# Designing a minibinder for biotin carboxyl carrier protein

The target is the biotin carboxyl carrier protein of acetyl-CoA carboxylase from Alphaproteobacteria.

Target sequence: MSKIDKTDLENITLIKKELKLKNVTSVKIKKGDYEIELSSQNQPLSLNPATSVASPKNPSTNTEKIEKSPSSENIVKSPMVGVAYLSVDPSTPPYVKVGQHVKQGETLLLIEAMKTFNEVKAPKSGIVKKIIVLNSQPVEFGDDLLIFE

Starting binder: SNYSSSLNQSRIRYYLMYFFRKNLEEVEKILSKVEKEGVSDKKVIEELFEAFAEFSKEHKLDFSEDEIREYLKDVGYENLKKNFKIVLKRNQ

Co-folded model of the target and the binder:
Amino acid sequence: MSKIDKTDLENITLIKKELKLKNVTSVKIKKGDYEIELSSQNQPLSLNPATSVASPKNPSTNTEKIEKSPSSENIVKSPMVGVAYLSVDPSTPPYVKVGQHVKQGETLLLIEAMKTFNEVKAPKSGIVKKIIVLNSQPVEFGDDLLIFE
Amino acid sequence: SNYSSSLNQSRIRYYLMYFFRKNLEEVEKILSKVEKEGVSDKKVIEELFEAFAEFSKEHKLDFSEDEIREYLKDVGYENLKKNFKIVLKRNQ
């Protein structure tokens, strides 16, 4: 007796629907010797809010439409619409990291636009204070990418 | 689904850069045939397709051959060469 009946399937389907609507991360159903586990395949970044207590690294609340006022010449902005990549490929370390000293003209990251990758280079020498953009993040013209000290 | 295809096209672009980095000598040899041997862009793209398709299978990247072929045909030789130069620069 280790098979799921139609009733169990209906319950699982309902629970799956509620998981999508209620932000539940996993559900486990055990019936005798048989068990089924459902989990929402969340990205690690999506789980950050659940693990980050003191600093809500909210990707946004999003407000991503709080219009950036360029309040500092230390902000590097996207020169084009595309997808930002912090490294040249999935297995290579990022071009730069927080606290790294870079020289004017050094590549900070790539923007993939249309059919090619385009280097975004440091407009001046300095120390990377914060990397705003995430790997694989879509960006628009003028979006903040990175902040120098 | 079409969403899956669109996402795979985005992933294909980024994983092609990975293929370039892992196969620098082979890719450089293939791409240089246009200049050094007068081979057409089309033949060079076909050679890259065969190499990347094999790489994709070996690394279980879950790209269909049709997706790879469509991408490489759309990108074209000049853009592939440009992207490869970015990999060469980073790999030094």

All structures and shifts in binding described here are computed, not measured.

Trial 1. With I86K, computed binding goes down. The binder's Ile86, on helix 5, rests against the target's Leu110 and Phe117, and a charged lysine probably suits that greasy patch poorly. The variant cannot be placed reliably, so its contacts are unknown. The starting design remains the current lead.

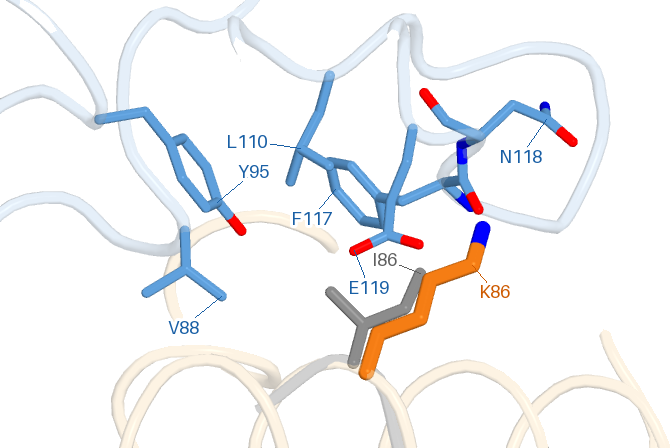
I86K overlaid on the earlier pose near Leu110 and Phe117, with the old side chain gray, the new one orange and target residues blue. In every panel, a dashed line is a polar contact in that particular model; the description keeps to bonds found in a majority of the models.

Trial 2. Y3F and Y15H together leave predicted binding about level. Binder position 3 makes no lasting contact either way, and histidine at 15 leans on the target's Pro90 as tyrosine does. A hydrogen bond appears between the binder's Lys82 and the target's Thr116, to no evident benefit. Neither change is kept.

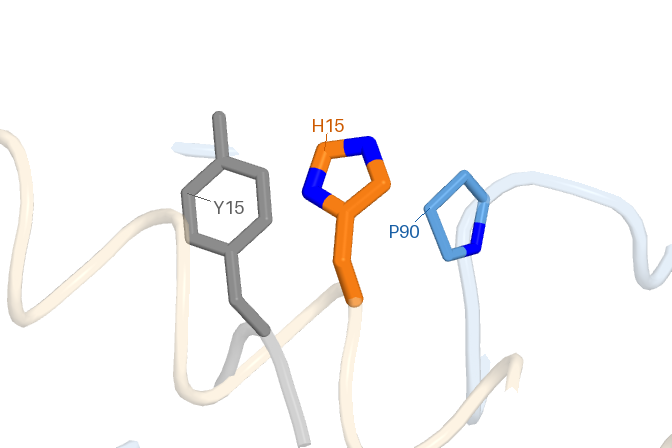
Y15H beside the target's Pro90.

Trial 3. The predicted effect of E25D is roughly neutral. The binder's Glu25, on helix 2, has no steady hold on the target, so shortening it might well matter little. The variant's pose is uncertain, however, and the change is dropped.

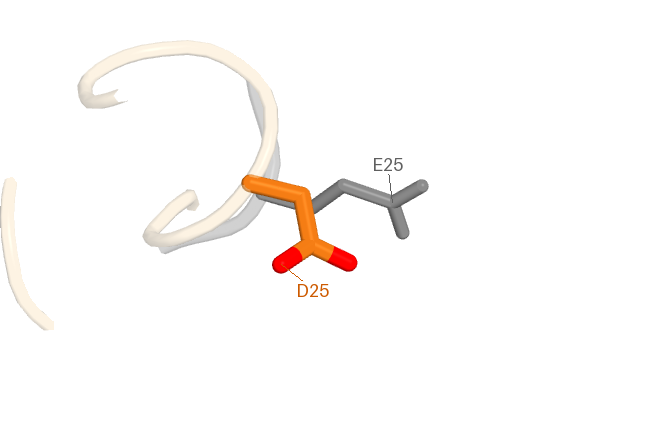
E25D, with no target residue close enough to draw.

Trial 4. R11K, Y14W and N91F arrive together, and the modelled interaction gets stronger. Binder position 11 stays clear of the target. On helix 1, tryptophan keeps Tyr14's packing against the target's Tyr85, Asp89, Pro90 and Phe117 and reaches Asn135, though it gives up some hydrogen bonding. On helix 5, Phe91 settles against the target's Val88 and Thr92, where asparagine had no stable contact, while the binder's Arg21 and Arg90 lose some contacts. The credit cannot be divided here, and all three changes enter the current lead.

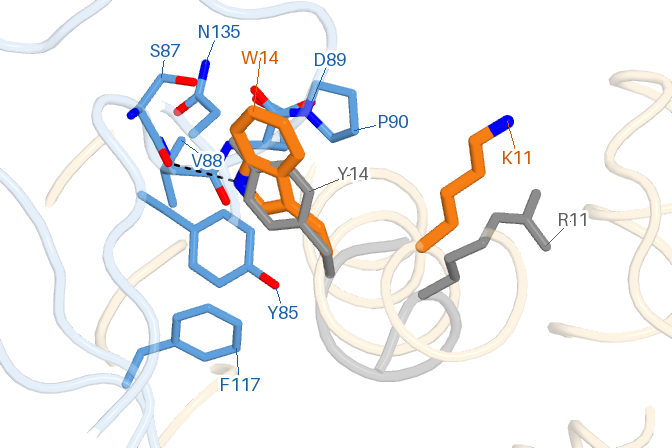
Y14W and R11K, with target residues including Tyr85, Pro90, Phe117 and Asn135.

Trial 5. Reverting with W14Y makes little difference to computed binding. Tyrosine loses the target's Asn135 but touches Val88 and recovers hydrogen bonds to the Ser87 side chain and Asp89 backbone. Either ring seems to serve, which suggests the previous gain owes more to the other changes, plausibly the new packing by Phe91. Trp14 stays.

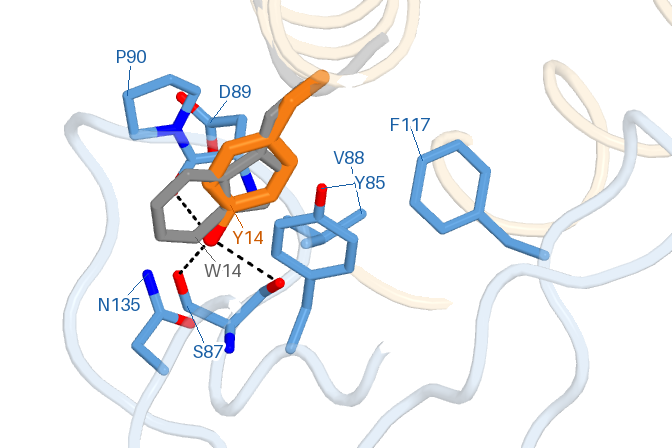
W14Y among the target's Tyr85, Ser87, Val88, Asp89, Pro90 and Phe117.

Trial 6. Y15H returns alongside D62G, and the predicted effect is positive. The binder's residue 15 touches the target's Pro90 before and after, and its loop position 62 makes no steady contact, so the interface offers no explanation. Glycine may ease the loop's shape, but it is not tested alone. Both changes carry forward.

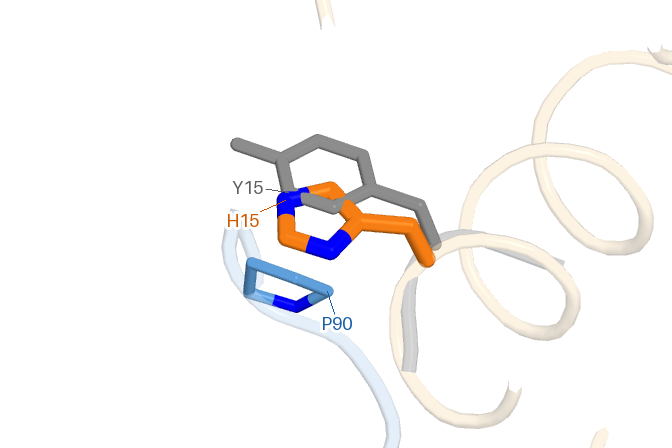
Y15H next to the target's Pro90.

Trial 7. R90M weakens the modelled interaction. The binder's Arg90 lies against the target's Val88 and Tyr95, whereas methionine keeps Val88 and trades Tyr95 for Thr92. The neighboring Phe91 loses its packing, and the binder's Trp14 loses some contact with the target's Ser87. Arginine may fit this spot in a way that leaves room for Phe91, and it stays.

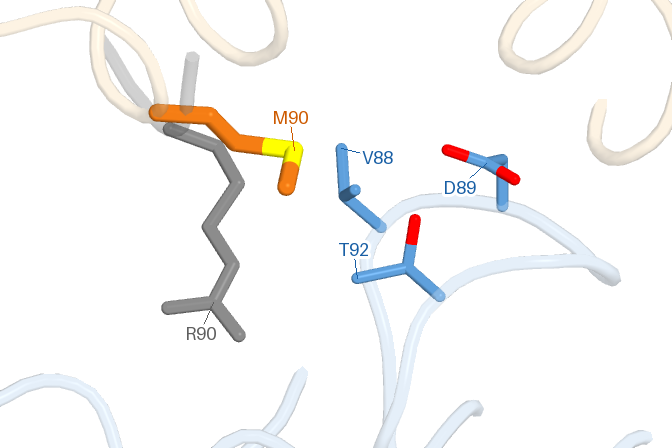
R90M near the target's Val88, Asp89 and Thr92, with the old binder overlaid on the new pose.

Trial 8. Computed binding falls with K82M and I86F. Methionine touches the target's Thr116 as lysine does, and phenylalanine spreads across Val88, Leu110, Phe117 and Glu119, more than isoleucine covers. Yet the binder's Trp14 loses its hydrogen bond to the target's Val88 backbone, and its Asn79 leaves Thr116. The ring may be too bulky, though either change could be responsible. Both are discarded.

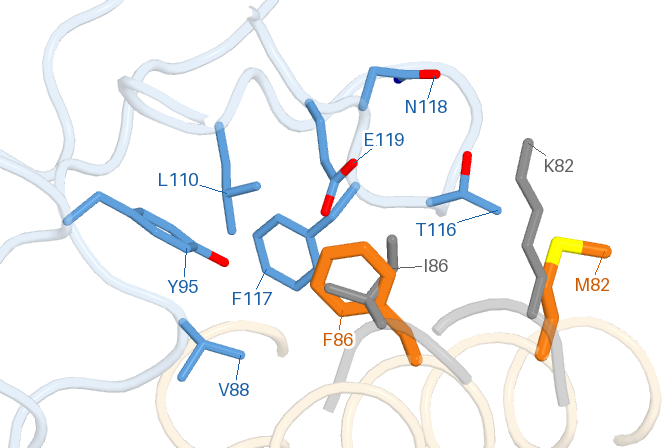
I86F and K82M, with target residues including Val88, Leu110, Thr116 and Phe117.

Trial 9. For L7Y, the predicted effect is negative. The binder's Leu7, on helix 1, only grazes the target's Ser136, and tyrosine finds no steady partner. So faint a contact hardly explains the decline. The current lead keeps leucine.

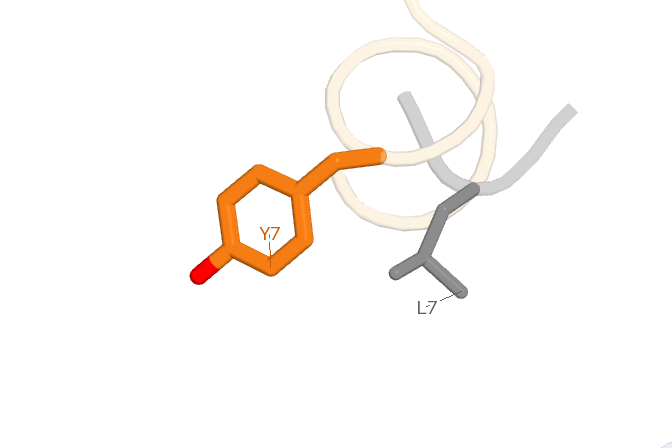
L7Y, with the old binder overlaid on the new pose and no target residue close enough to draw.

Trial 10. R90Y sends computed binding down. Tyrosine retains arginine's contacts with the target's Val88 and Tyr95 and adds Thr92. Around it, though, the binder's Phe91 loses Thr92, Ile86 loses Leu110, and Trp14 loses its bond to the Val88 backbone. Like methionine, tyrosine appears to take up Thr92 at Phe91's expense, so Arg90 remains.

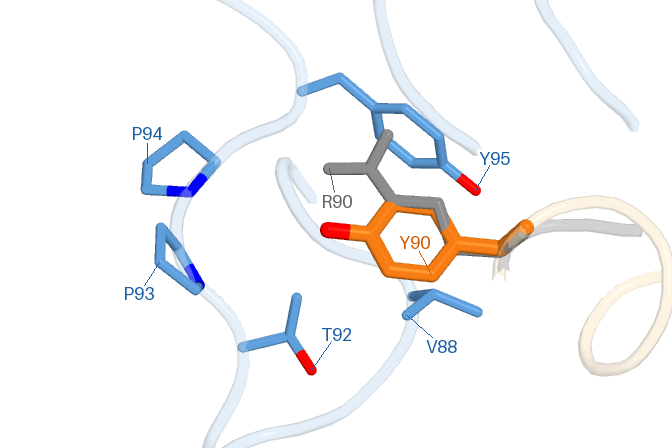
R90Y beside the target's Val88, Thr92 and Tyr95.

Trial 11. With Y18G, the modelled interaction gets stronger. The binder's Tyr18, on helix 1, presses on the target's Asp89 and Ser91, while glycine merely brushes Asp89. The binder's Arg21 switches from hydrogen bonding with the target's Thr92 to packing against it, and Ser10 loses a hydrogen bond to the target's Tyr85. Fewer contacts are no obvious route to a gain, but the ring may have been crowding this polar target loop. Gly18 joins the current lead.

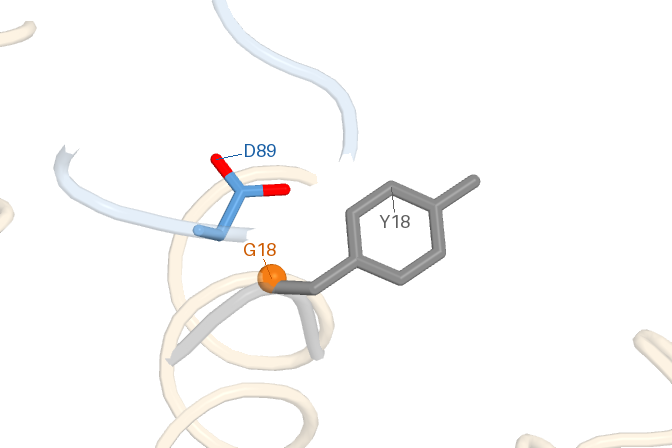
Y18G near the target's Asp89, with the old binder overlaid on the new pose.

Trial 12. Computed binding goes up with L24M. Neither side chain at this helix 2 position holds on to the target, but the binder's Ser10 regains its hydrogen bond to the target's Tyr85. The effect is probably indirect, perhaps a shift in how the helices sit. Met24 is kept.

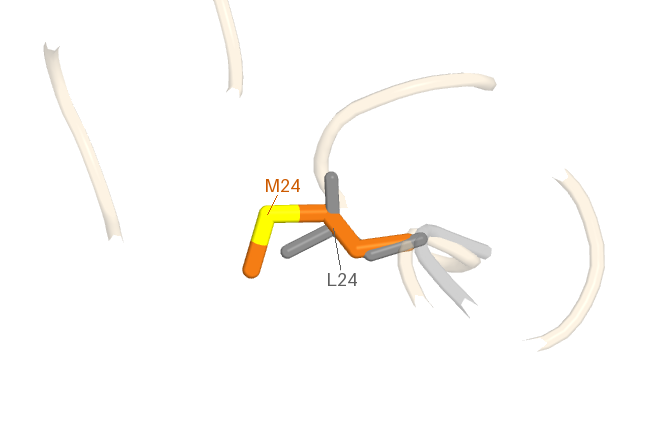
L24M, with no target residue close enough to draw.

Trial 13. R13F, R21K and R90W together make the modelled interaction far weaker. In the current lead, Arg13 and Arg21 form salt bridges with the target's Glu112 and Asp89 respectively, and Arg90 lies against Val88 and Tyr95. Phenylalanine cannot make a salt bridge, lysine has less reach, and tryptophan adds bulk where other replacements have already fared poorly. With no trustworthy pose and three changes at once, the cause stays open. None is kept.

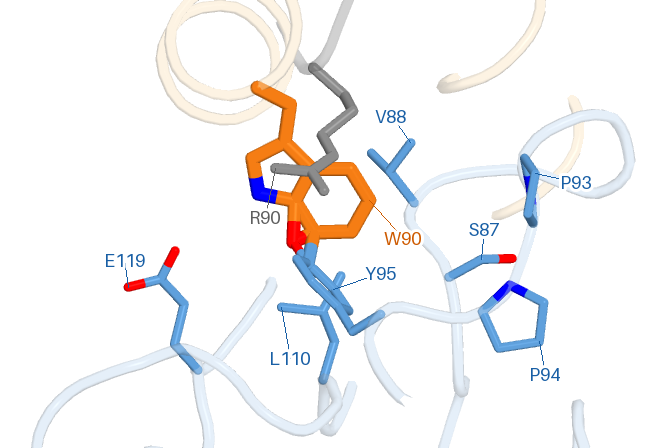
R90W, with target residues including Val88, Pro93, Pro94 and Tyr95.

Trial 14. I86Y has a negative predicted effect. Tyrosine touches the target's Val88 and hydrogen bonds to Tyr95 and Glu119, but abandons isoleucine's packing on Leu110 and Phe117. The binder's Asn83 also loses its bond to the target's Phe117 backbone. Taken with the lysine and phenylalanine results, this suggests the site prefers a compact, nonpolar side chain. Ile86 stays.

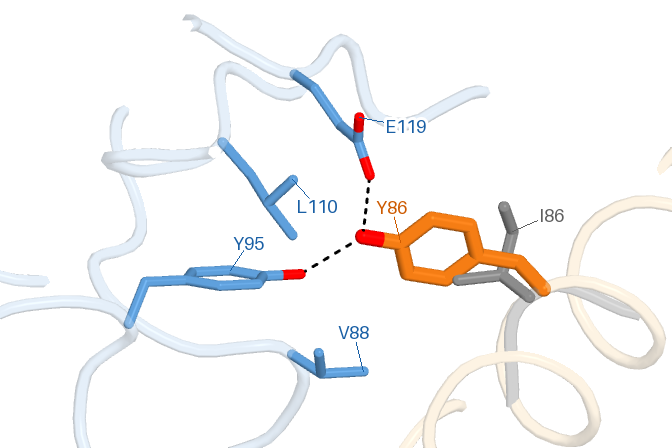
I86Y among the target's Val88, Tyr95, Leu110 and Glu119, with the old binder overlaid on the new pose.

Trial 15. I12M raises computed binding. Binder position 12 has no steady target contact before or after, but its helix 1 neighbors gain some: Ser10 hydrogen bonds to the target's Glu112, Arg13 touches Lys115, and Arg21 packs against Asp89. On helix 5, Asn83 and Lys89 shed some contacts. Methionine may help by reseating helix 1, and it is carried forward.

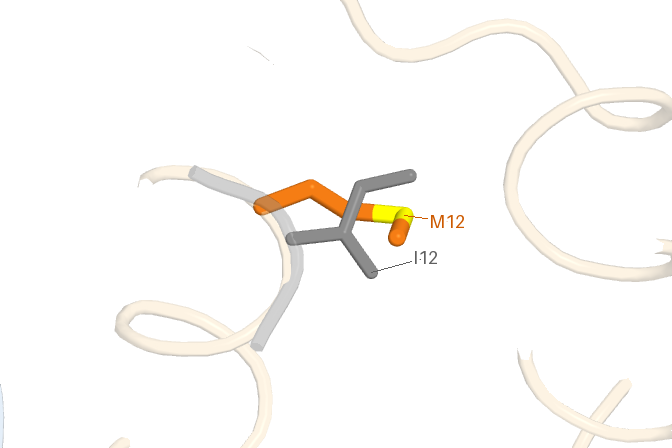
I12M, with the old binder overlaid on the new pose and no target residue close enough to draw.

The best design overall carries R11K, I12M, Y14W, Y15H, Y18G, L24M, D62G and N91F. Its predicted binding is far stronger than the starting design's, and its interface is modelled with confidence.

Final binder: SNYSSSLNQSKMRWHLMGFFRKNMEEVEKILSKVEKEGVSDKKVIEELFEAFAEFSKEHKLGFSEDEIREYLKDVGYENLKKNFKIVLKRFQ

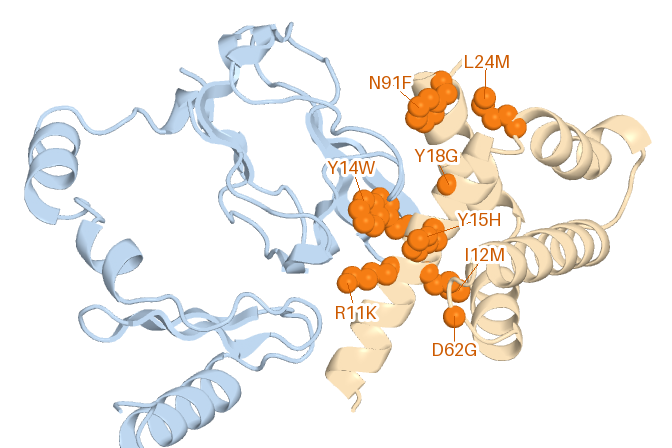
The final complex, with the target pale blue, the binder pale orange and side chains that differ from the start as orange spheres.

The predictions favor a binder that covers the target's Tyr85, Val88, Pro90, Leu110 and Phe117 with well-fitted side chains and pairs charges around them. On binder helix 1, that means tryptophan or tyrosine at 14, with Met17 against Val88 and Phe117, and glycine over tyrosine at 18. Arg13 and Arg21 meet the target's Glu112 and Asp89, though neither is tested alone.

On helix 5, the predictions favor compact isoleucine at 86 and arginine at 90, with Phe91 as a plausible contributor against the target's Val88 and Thr92. The binder's Asn83 bonds to the target's Phe117 backbone, its Lys89 pairs with Glu119, and Asp74 on helix 4 pairs with Lys115, all untested by substitution. Methionines at 12 and 24 seem to help from behind the interface.

The changes to avoid, by these predictions, are lysine or aromatic rings at binder position 86, tyrosine at 7, and replacements for Arg90. Extra contacts at one position appear to be a poor bargain when they cost the neighbors theirs.